The target is an Hpt domain-containing protein from Methylobacterium.

Target sequence: MADWPKDLDRTTHDQVTNLLGAMHARPLLLMLRGLAADLAGNTDGSLVGPDGLASIHRLKSEAGLMGFARLSAACGAFDDVHAGHGPAGSAIPELRSAIASALLIMDDLTGPADLGQASR

Starting minibinder: SPGNIRIYIVYVVFMEIFEKLGDEDKEELKEIRKEIVKAIESEDNRRVIRLVKRLIRIVRRKGSDEVKKEIIHKLETLVDLFRRA

In silico complex, binder last:
């Protein structure tokens, strides 16, 4: 059985949000969401260009830090295929699926109900 | 650029330090913040960890009340985050 949470590592996510508090964690999540949403809007051709690759590399690091483990792994897999001169298109379906899942989770985490949610 | 979120986290942590501990040693703390930012930009996580541990020592010299203990726990969390990254 695959280990949940491959989409969100809750321990890592909670470490960062508890470190910052709700007031500063929310802007960070919105920044990450913006990066993910921009990347979701890229065509397949744009993803393999230098700006797309730089964004994927950045998203790998920042998603991983925030506990979005599946998204970080999908970005890493894309990087690995491209670095090995493989067909980058083979990694795009999982990358797009991981982005879509992460955006849904980020929307859930930043909804109005979370404004005062900070675990005290 | 890479490390944007990490640099943001560092600035938030230092903002809390300045707010809660006041301006004493502010120039030394700003220098450490600058070195941490440089280390993040160089992807030198070992150096980040060393600098954060130096910061922990500075906070301990200011006393051991609950505010300082809370800041130290946050700095220890920061060490864990950079050790994992």
């Amino acid at each position: 059985m695959a280990d949940w949470p491959k989409d969100l590592d809750r321990t890592t996510h909670d470490q960062v949000t508890n470190l910052l508090g709700a007031m500063h964690a929310r802007p960070l999540l919105l920044m990450l969401r913006g990066l993910a949403a921009d990347l979701a809007g890229n065509t397949d051709g744009s993803l393999v260009g230098p700006d797309g690759l730089a964004s994927i590399h950045r998203l790998k690091s920042e998603a991983g830090l925030m506990g979005f483990a599946r998204l970080s792994a999908a970005c890493g897999a894309f990087d690995d295929v491209h670095a090995g001169h493989g067909p980058a298109g083979s990694a795009i379906p999982e990358l797009r699926s991981a982005i879509a899942s992460a955006l849904l989770i980020m929307d859930d985490l930043t909804g109005p109900a979370d404004l005062g949610q900070a675990s005290r | 650029s890479p490390g944007n979120i990490r640099i943001y986290i560092v600035y938030v942590v230092f903002m809390e330090i300045f707010e809660k501990l006041g301006d004493e040693d502010k120039e030394e703390l700003k220098e450490i913040r600058k070195e941490i930012v440089k280390a993040i930009e160089s992807e030198d996580n070992r150096r980040v960890i060393r600098l954060v541990k130096r910061l922990i020592r500075i906070v301990r010299r200011k006393g051991s009340d609950e505010v300082k203990k809370e800041i130290i726990h946050k700095l220890e969390t920061l060490v864990d985050l950079f050790r994992r990254a």

Every structure here, like every gain, loss or tie, is computed rather than measured.

## Candidate 1: V12→L

Problem: The starting design is the first baseline. V12, in its first helix, sits against target L20 and H24. What does V12→L do?

Solution: Predicted affinity falls sharply, and no reliable binding arrangement emerges. Leucine adds just one carbon, so space here is probably tight. V12 stays.

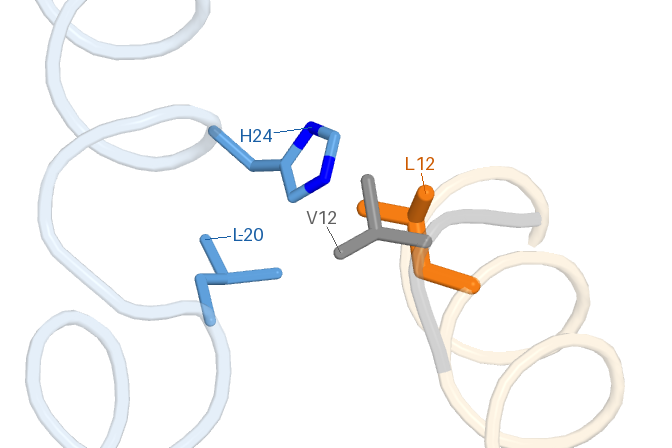
V12→L beside target L20 and H24, with the old side chain gray, the new one orange and target residues blue. Each close-up shows one of several predicted models, with close polar atoms joined by dashes; some don't hold up in repeat predictions, and the text doesn't count them.

## Candidate 2: I5→R and R84→F

Problem: Binder I5, in helix 1, contacts target L28, L32, E62 and L65, while binder R84, in helix 4, meets target T12. What follows from I5→R with R84→F?

Solution: The candidate is far less likely to bind, by the model, and is dropped. It has no dependable placement. A charge among leucines is a plausible cause, though either replacement could be responsible.

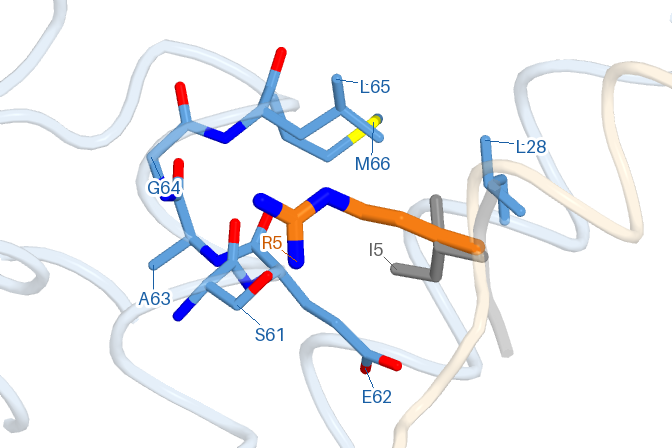
I5→R, overlaid on the earlier pose, with target L28 and S61 through M66.

## Candidate 3: R84→M

Problem: Binder R84 rests on target T12. How does the uncharged replacement R84→M fare?

Solution: Predicted affinity decreases, so arginine stays. Methionine only grazes target T12 and Q15, suggesting that it fits this polar patch less well.

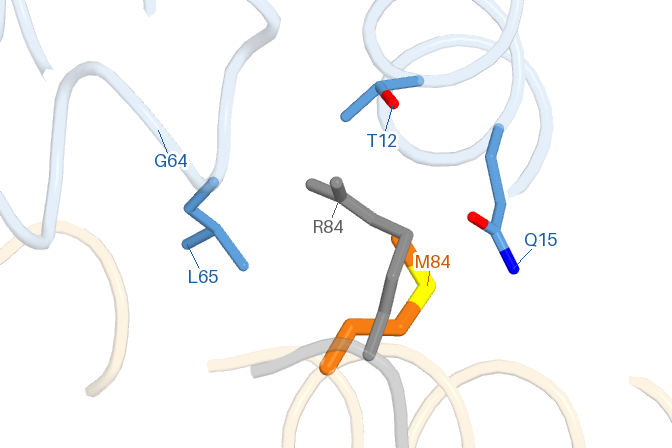
R84→M near target T12, Q15, G64 and L65.

## Candidate 4: S1→K and R84→E

Problem: Binder S1, in the opening loop, has no lasting target contact. What if S1→K accompanies R84→E, which reverses the binder's charge beside target T12?

Solution: The modelled interface deteriorates, and neither is kept. K1 merely brushes target R58, as E84 does target Q15. Binder K74 also loses its hydrogen bond to the backbone of target L19. The two replacements' effects cannot be separated.

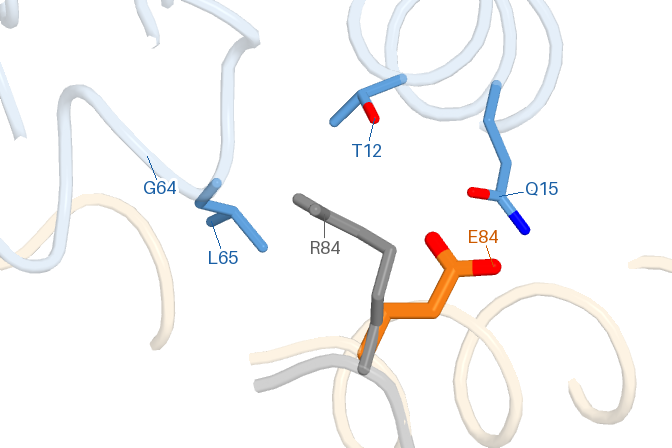
R84→E near target T12, Q15, G64 and L65.

## Candidate 5: L81→I

Problem: Binder L81, in helix 4, leans on target V16. Does moving its branch point with L81→I matter?

Solution: Predicted affinity rises, and I81 joins the baseline. It reaches target Q15 and L65 as well as V16. Branching nearer the backbone seems to suit this surface.

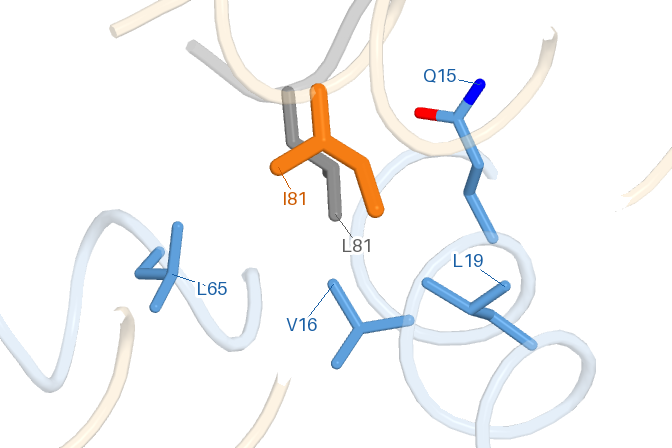
L81→I among target Q15, V16, L19 and L65.

## Candidate 6: S1→Q

Problem: In the new baseline, binder S1 skims target R58. What does the longer, still polar S1→Q do?

Solution: Predicted affinity holds about level, so S1 stays. Glutamine finds no consistent partner, and this end of the chain probably contributes little.

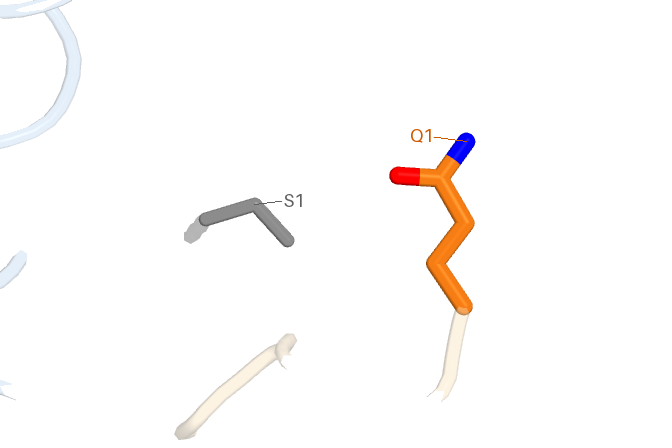
S1→Q, with the old binder overlaid on the new pose and no target residue close enough to draw.

## Candidate 7: I81→V

Problem: Binder I81 touches target Q15, V16 and L65. What happens when I81→V removes a carbon?

Solution: Predicted affinity is essentially unchanged, and I81 remains. Valine keeps the same partners, while binder L78 picks up target L19. Valine branches like isoleucine, supporting the idea that shape matters here.

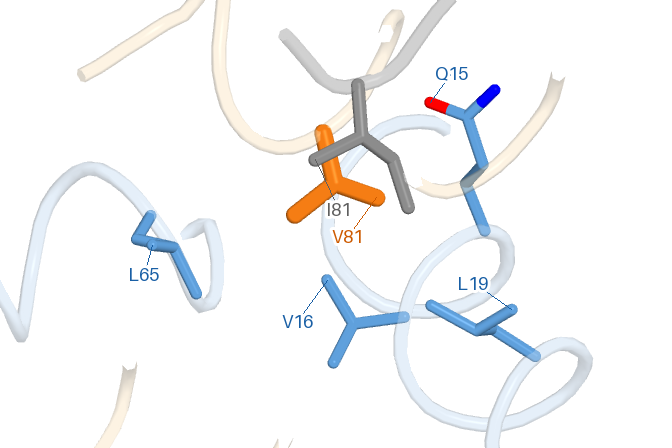
I81→V among target Q15, V16, L19 and L65.

## Candidate 8: R84→N

Problem: Binder R84 now hydrogen-bonds to target Q15. How does the shorter R84→N compare?

Solution: The candidate is about as likely to bind, by the model, and R84 stays. Asparagine makes no sustained contact, so the hydrogen bond appears dispensable in this baseline. The contacts don't explain why methionine fares worse in the earlier one.

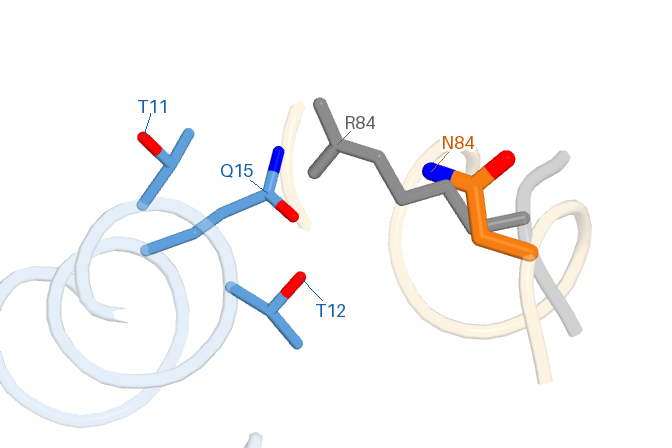
R84→N near target T11, T12 and Q15.

## Candidate 9: N4→A

Problem: Binder N4, early in helix 1, lightly touches target M31, R58 and E62. What comes of N4→A?

Solution: The modelled interface improves, and A4 is carried forward. Alanine itself only grazes target M31, but binder R6 gains a salt bridge with target E62, and binder F82 meets target L65. A small, helix-favoring residue may let the binder seat better.

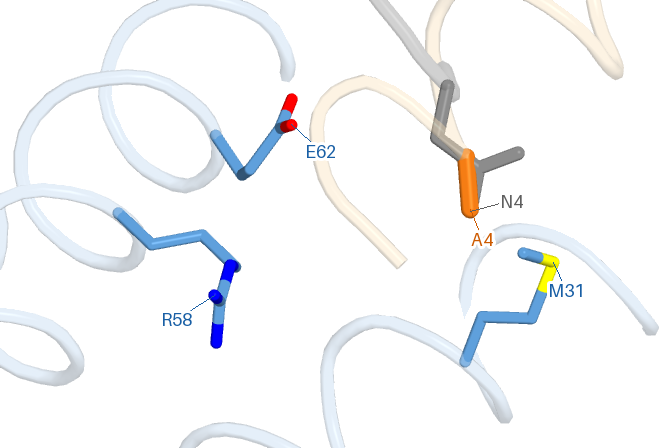
N4→A near target M31, R58 and E62.

## Candidate 10: I9→V

Problem: Binder I9, in helix 1, lies against target L20 and L28. What is the effect of I9→V?

Solution: Predicted affinity falls, so I9 stays. Valine touches both leucines but probably fills the space less fully. Binder F82 leaves target L65, and new hydrogen bonds, from binder R6 to the target's S61 backbone and binder Y8 to target H24, apparently fail to compensate.

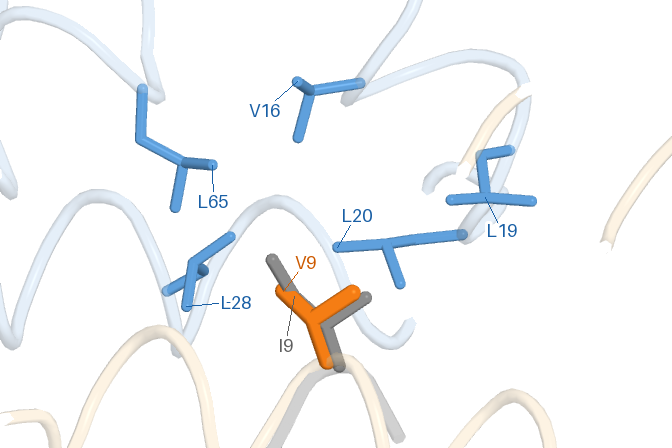
I9→V among target V16, L19, L20, L28 and L65.

## Candidate 11: I5→W and Y8→H

Problem: In binder helix 1, I5 contacts target L28, M31, L32 and E62. Its neighbor Y8 covers target H24, P27, L28 and M31 and hydrogen-bonds to H24's backbone. How do I5→W and Y8→H fare together?

Solution: The modelled interface deteriorates badly, and both are discarded. Tryptophan reaches target L65 and M66 and hydrogen-bonds to target E62, but histidine retains only target L28. Binder R6 loses its salt bridge, binder I9 trades target L28 for L65, and binder I81 leaves target Q15. Tryptophan's bulk, the missing tyrosine or both could be responsible.

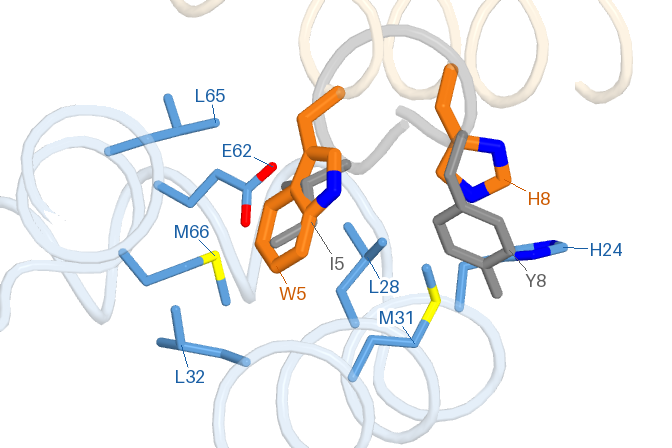
I5→W and Y8→H with target H24, L28, M31, L32, E62, L65 and M66.

## Candidate 12: G3→N

Problem: Binder G3, in the opening loop, has a glancing contact with target E62. What does adding a side chain through G3→N do?

Solution: Predicted affinity decreases, and G3 stays. Asparagine's contact is similarly faint. Binder I5 gains target L65, but binder R6 loses its salt bridge, and binder Y8 and F82 lose target M31 and L65, respectively. Glycine's flexibility may help position helix 1.

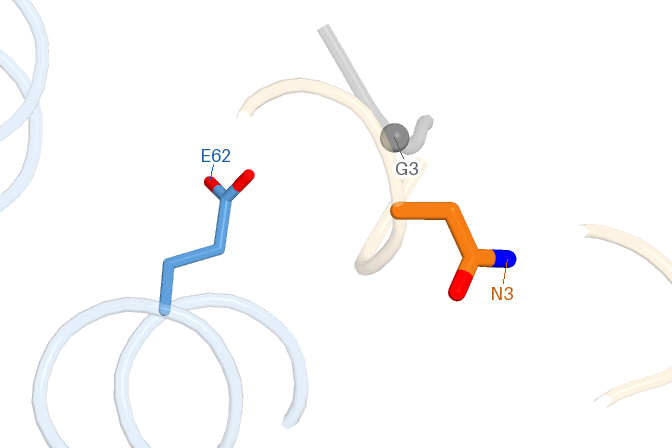
G3→N beside target E62.

## Candidate 13: I9→D

Problem: Binder I9 still meets target L20 and L28. How does the acidic I9→D compare?

Solution: The candidate is much less likely to bind, by the model, and I9 remains. No convincing complex forms, probably because burying a charge against leucines strips away its water without supplying a partner.

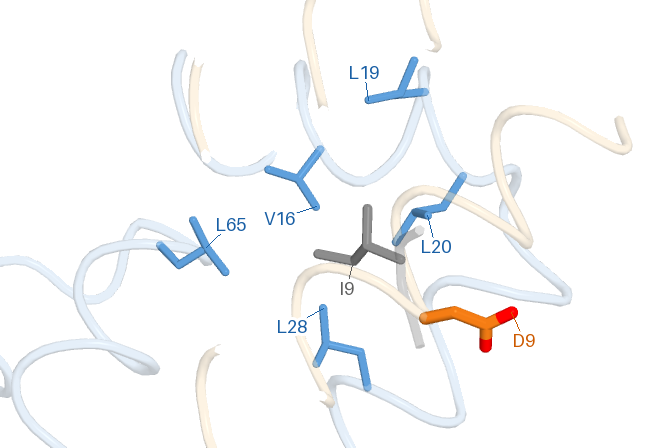
I9→D with target V16, L19, L20, L28 and L65.

## Candidate 14: E16→L and H73→K

Problem: Binder E16, in helix 1, just reaches target L19, while binder H73, in helix 4, has no regular target partner. What do E16→L and H73→K bring?

Solution: Predicted affinity increases, and both enter the baseline. L16 settles against target L20, while K73 makes no stable contact. Extending the binder's hydrophobic face is the likelier explanation, but neither replacement is tested alone.

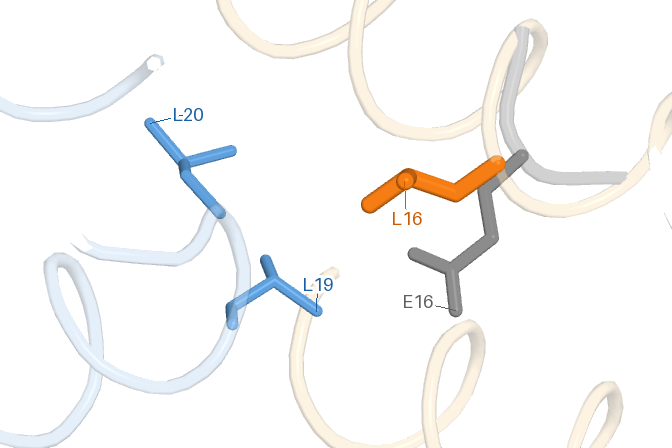
E16→L beside target L19 and L20.

## Candidate 15: D80→H

Problem: Binder D80, in helix 4, brushes target Q15. Does D80→H make a difference?

Solution: Predicted affinity hardly moves, so D80 stays. Histidine hydrogen-bonds to target Q15, and binder K74 to the target's L19 backbone, but binder T77 loses contact with Q15. These changes may cancel.

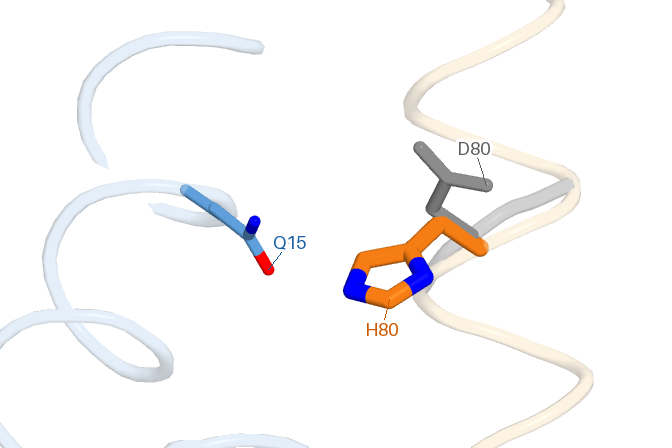
D80→H beside target Q15.

## Candidate 16: M15→S

Problem: Binder M15, in helix 1, rests against target H24. What happens with the small, polar M15→S?

Solution: The modelled interface is about as good as before, and M15 stays. Serine gives up the contact, which suggests that it is worth little.

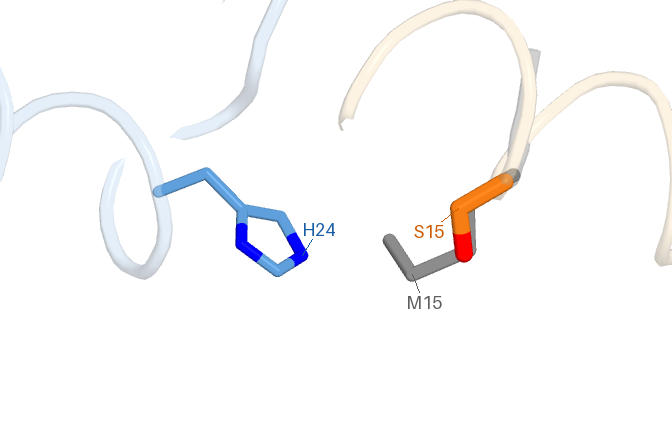
M15→S near target H24.

## Candidate 17: M15→A

Problem: What if the binder's methionine against target H24 gives way to a small nonpolar residue, M15→A?

Solution: Predicted affinity stays roughly level, and the baseline stands. Alanine also loses the contact, further evidence that this position is peripheral.

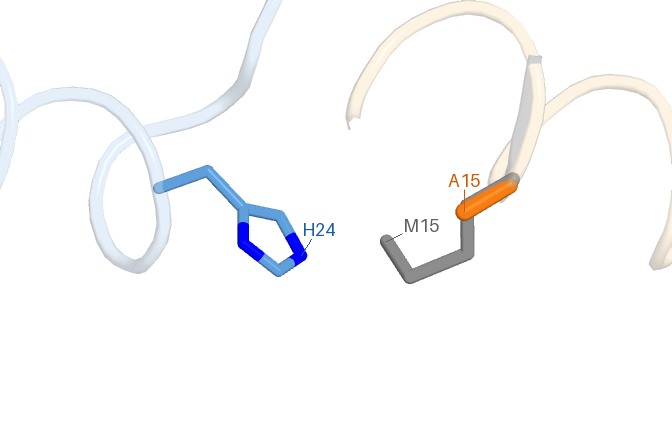
M15→A near target H24.

## What the target wants

The best design is candidate 14, which carries N4→A, E16→L, H73→K and L81→I. By the model, it is far more likely to bind than the starting design.

Final sequence: SPGAIRIYIVYVVFMLIFEKLGDEDKEELKEIRKEIVKAIESEDNRRVIRLVKRLIRIVRRKGSDEVKKEIIKKLETLVDIFRRA

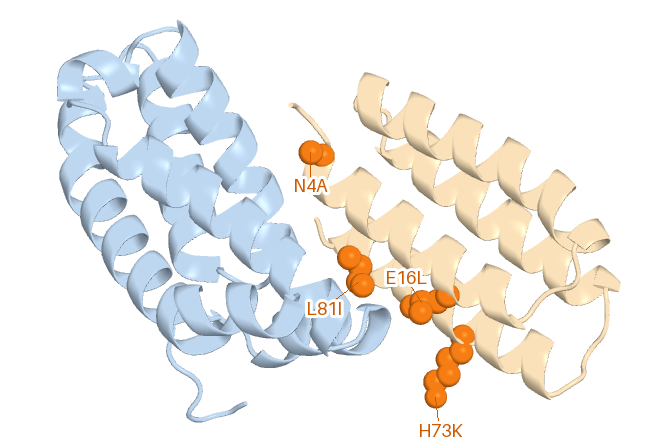
The final complex, with the target pale blue, the binder pale orange and side chains that differ from the start as orange spheres.

The predictions favor a closely fitted hydrophobic face against the target's leucine-rich helices. Binder helix 1 supplies I5, Y8, I9, V12, V13 and L16, with isoleucine preferred at 9 and valine at 12. On helix 4, K74 and T77 lie against target L19, F82 meets target L65, and position 81 does best with isoleucine or valine.

They also favor small residues at binder positions 3 and 4, which accompany the salt bridge from binder R6 to target E62. Binder positions 1, 15 and 80 look tolerant, while 84 gives mixed results.

The predictions argue against a charge or a smaller side chain at binder position 9, extra bulk at 12, asparagine at 3 and methionine at 84. Both paired replacements involving I5 fare very poorly, and S1→K with R84→E also loses ground. Added hydrogen bonds do not by themselves raise predicted affinity here, so they look like a poor trade for well-fitted nonpolar contacts.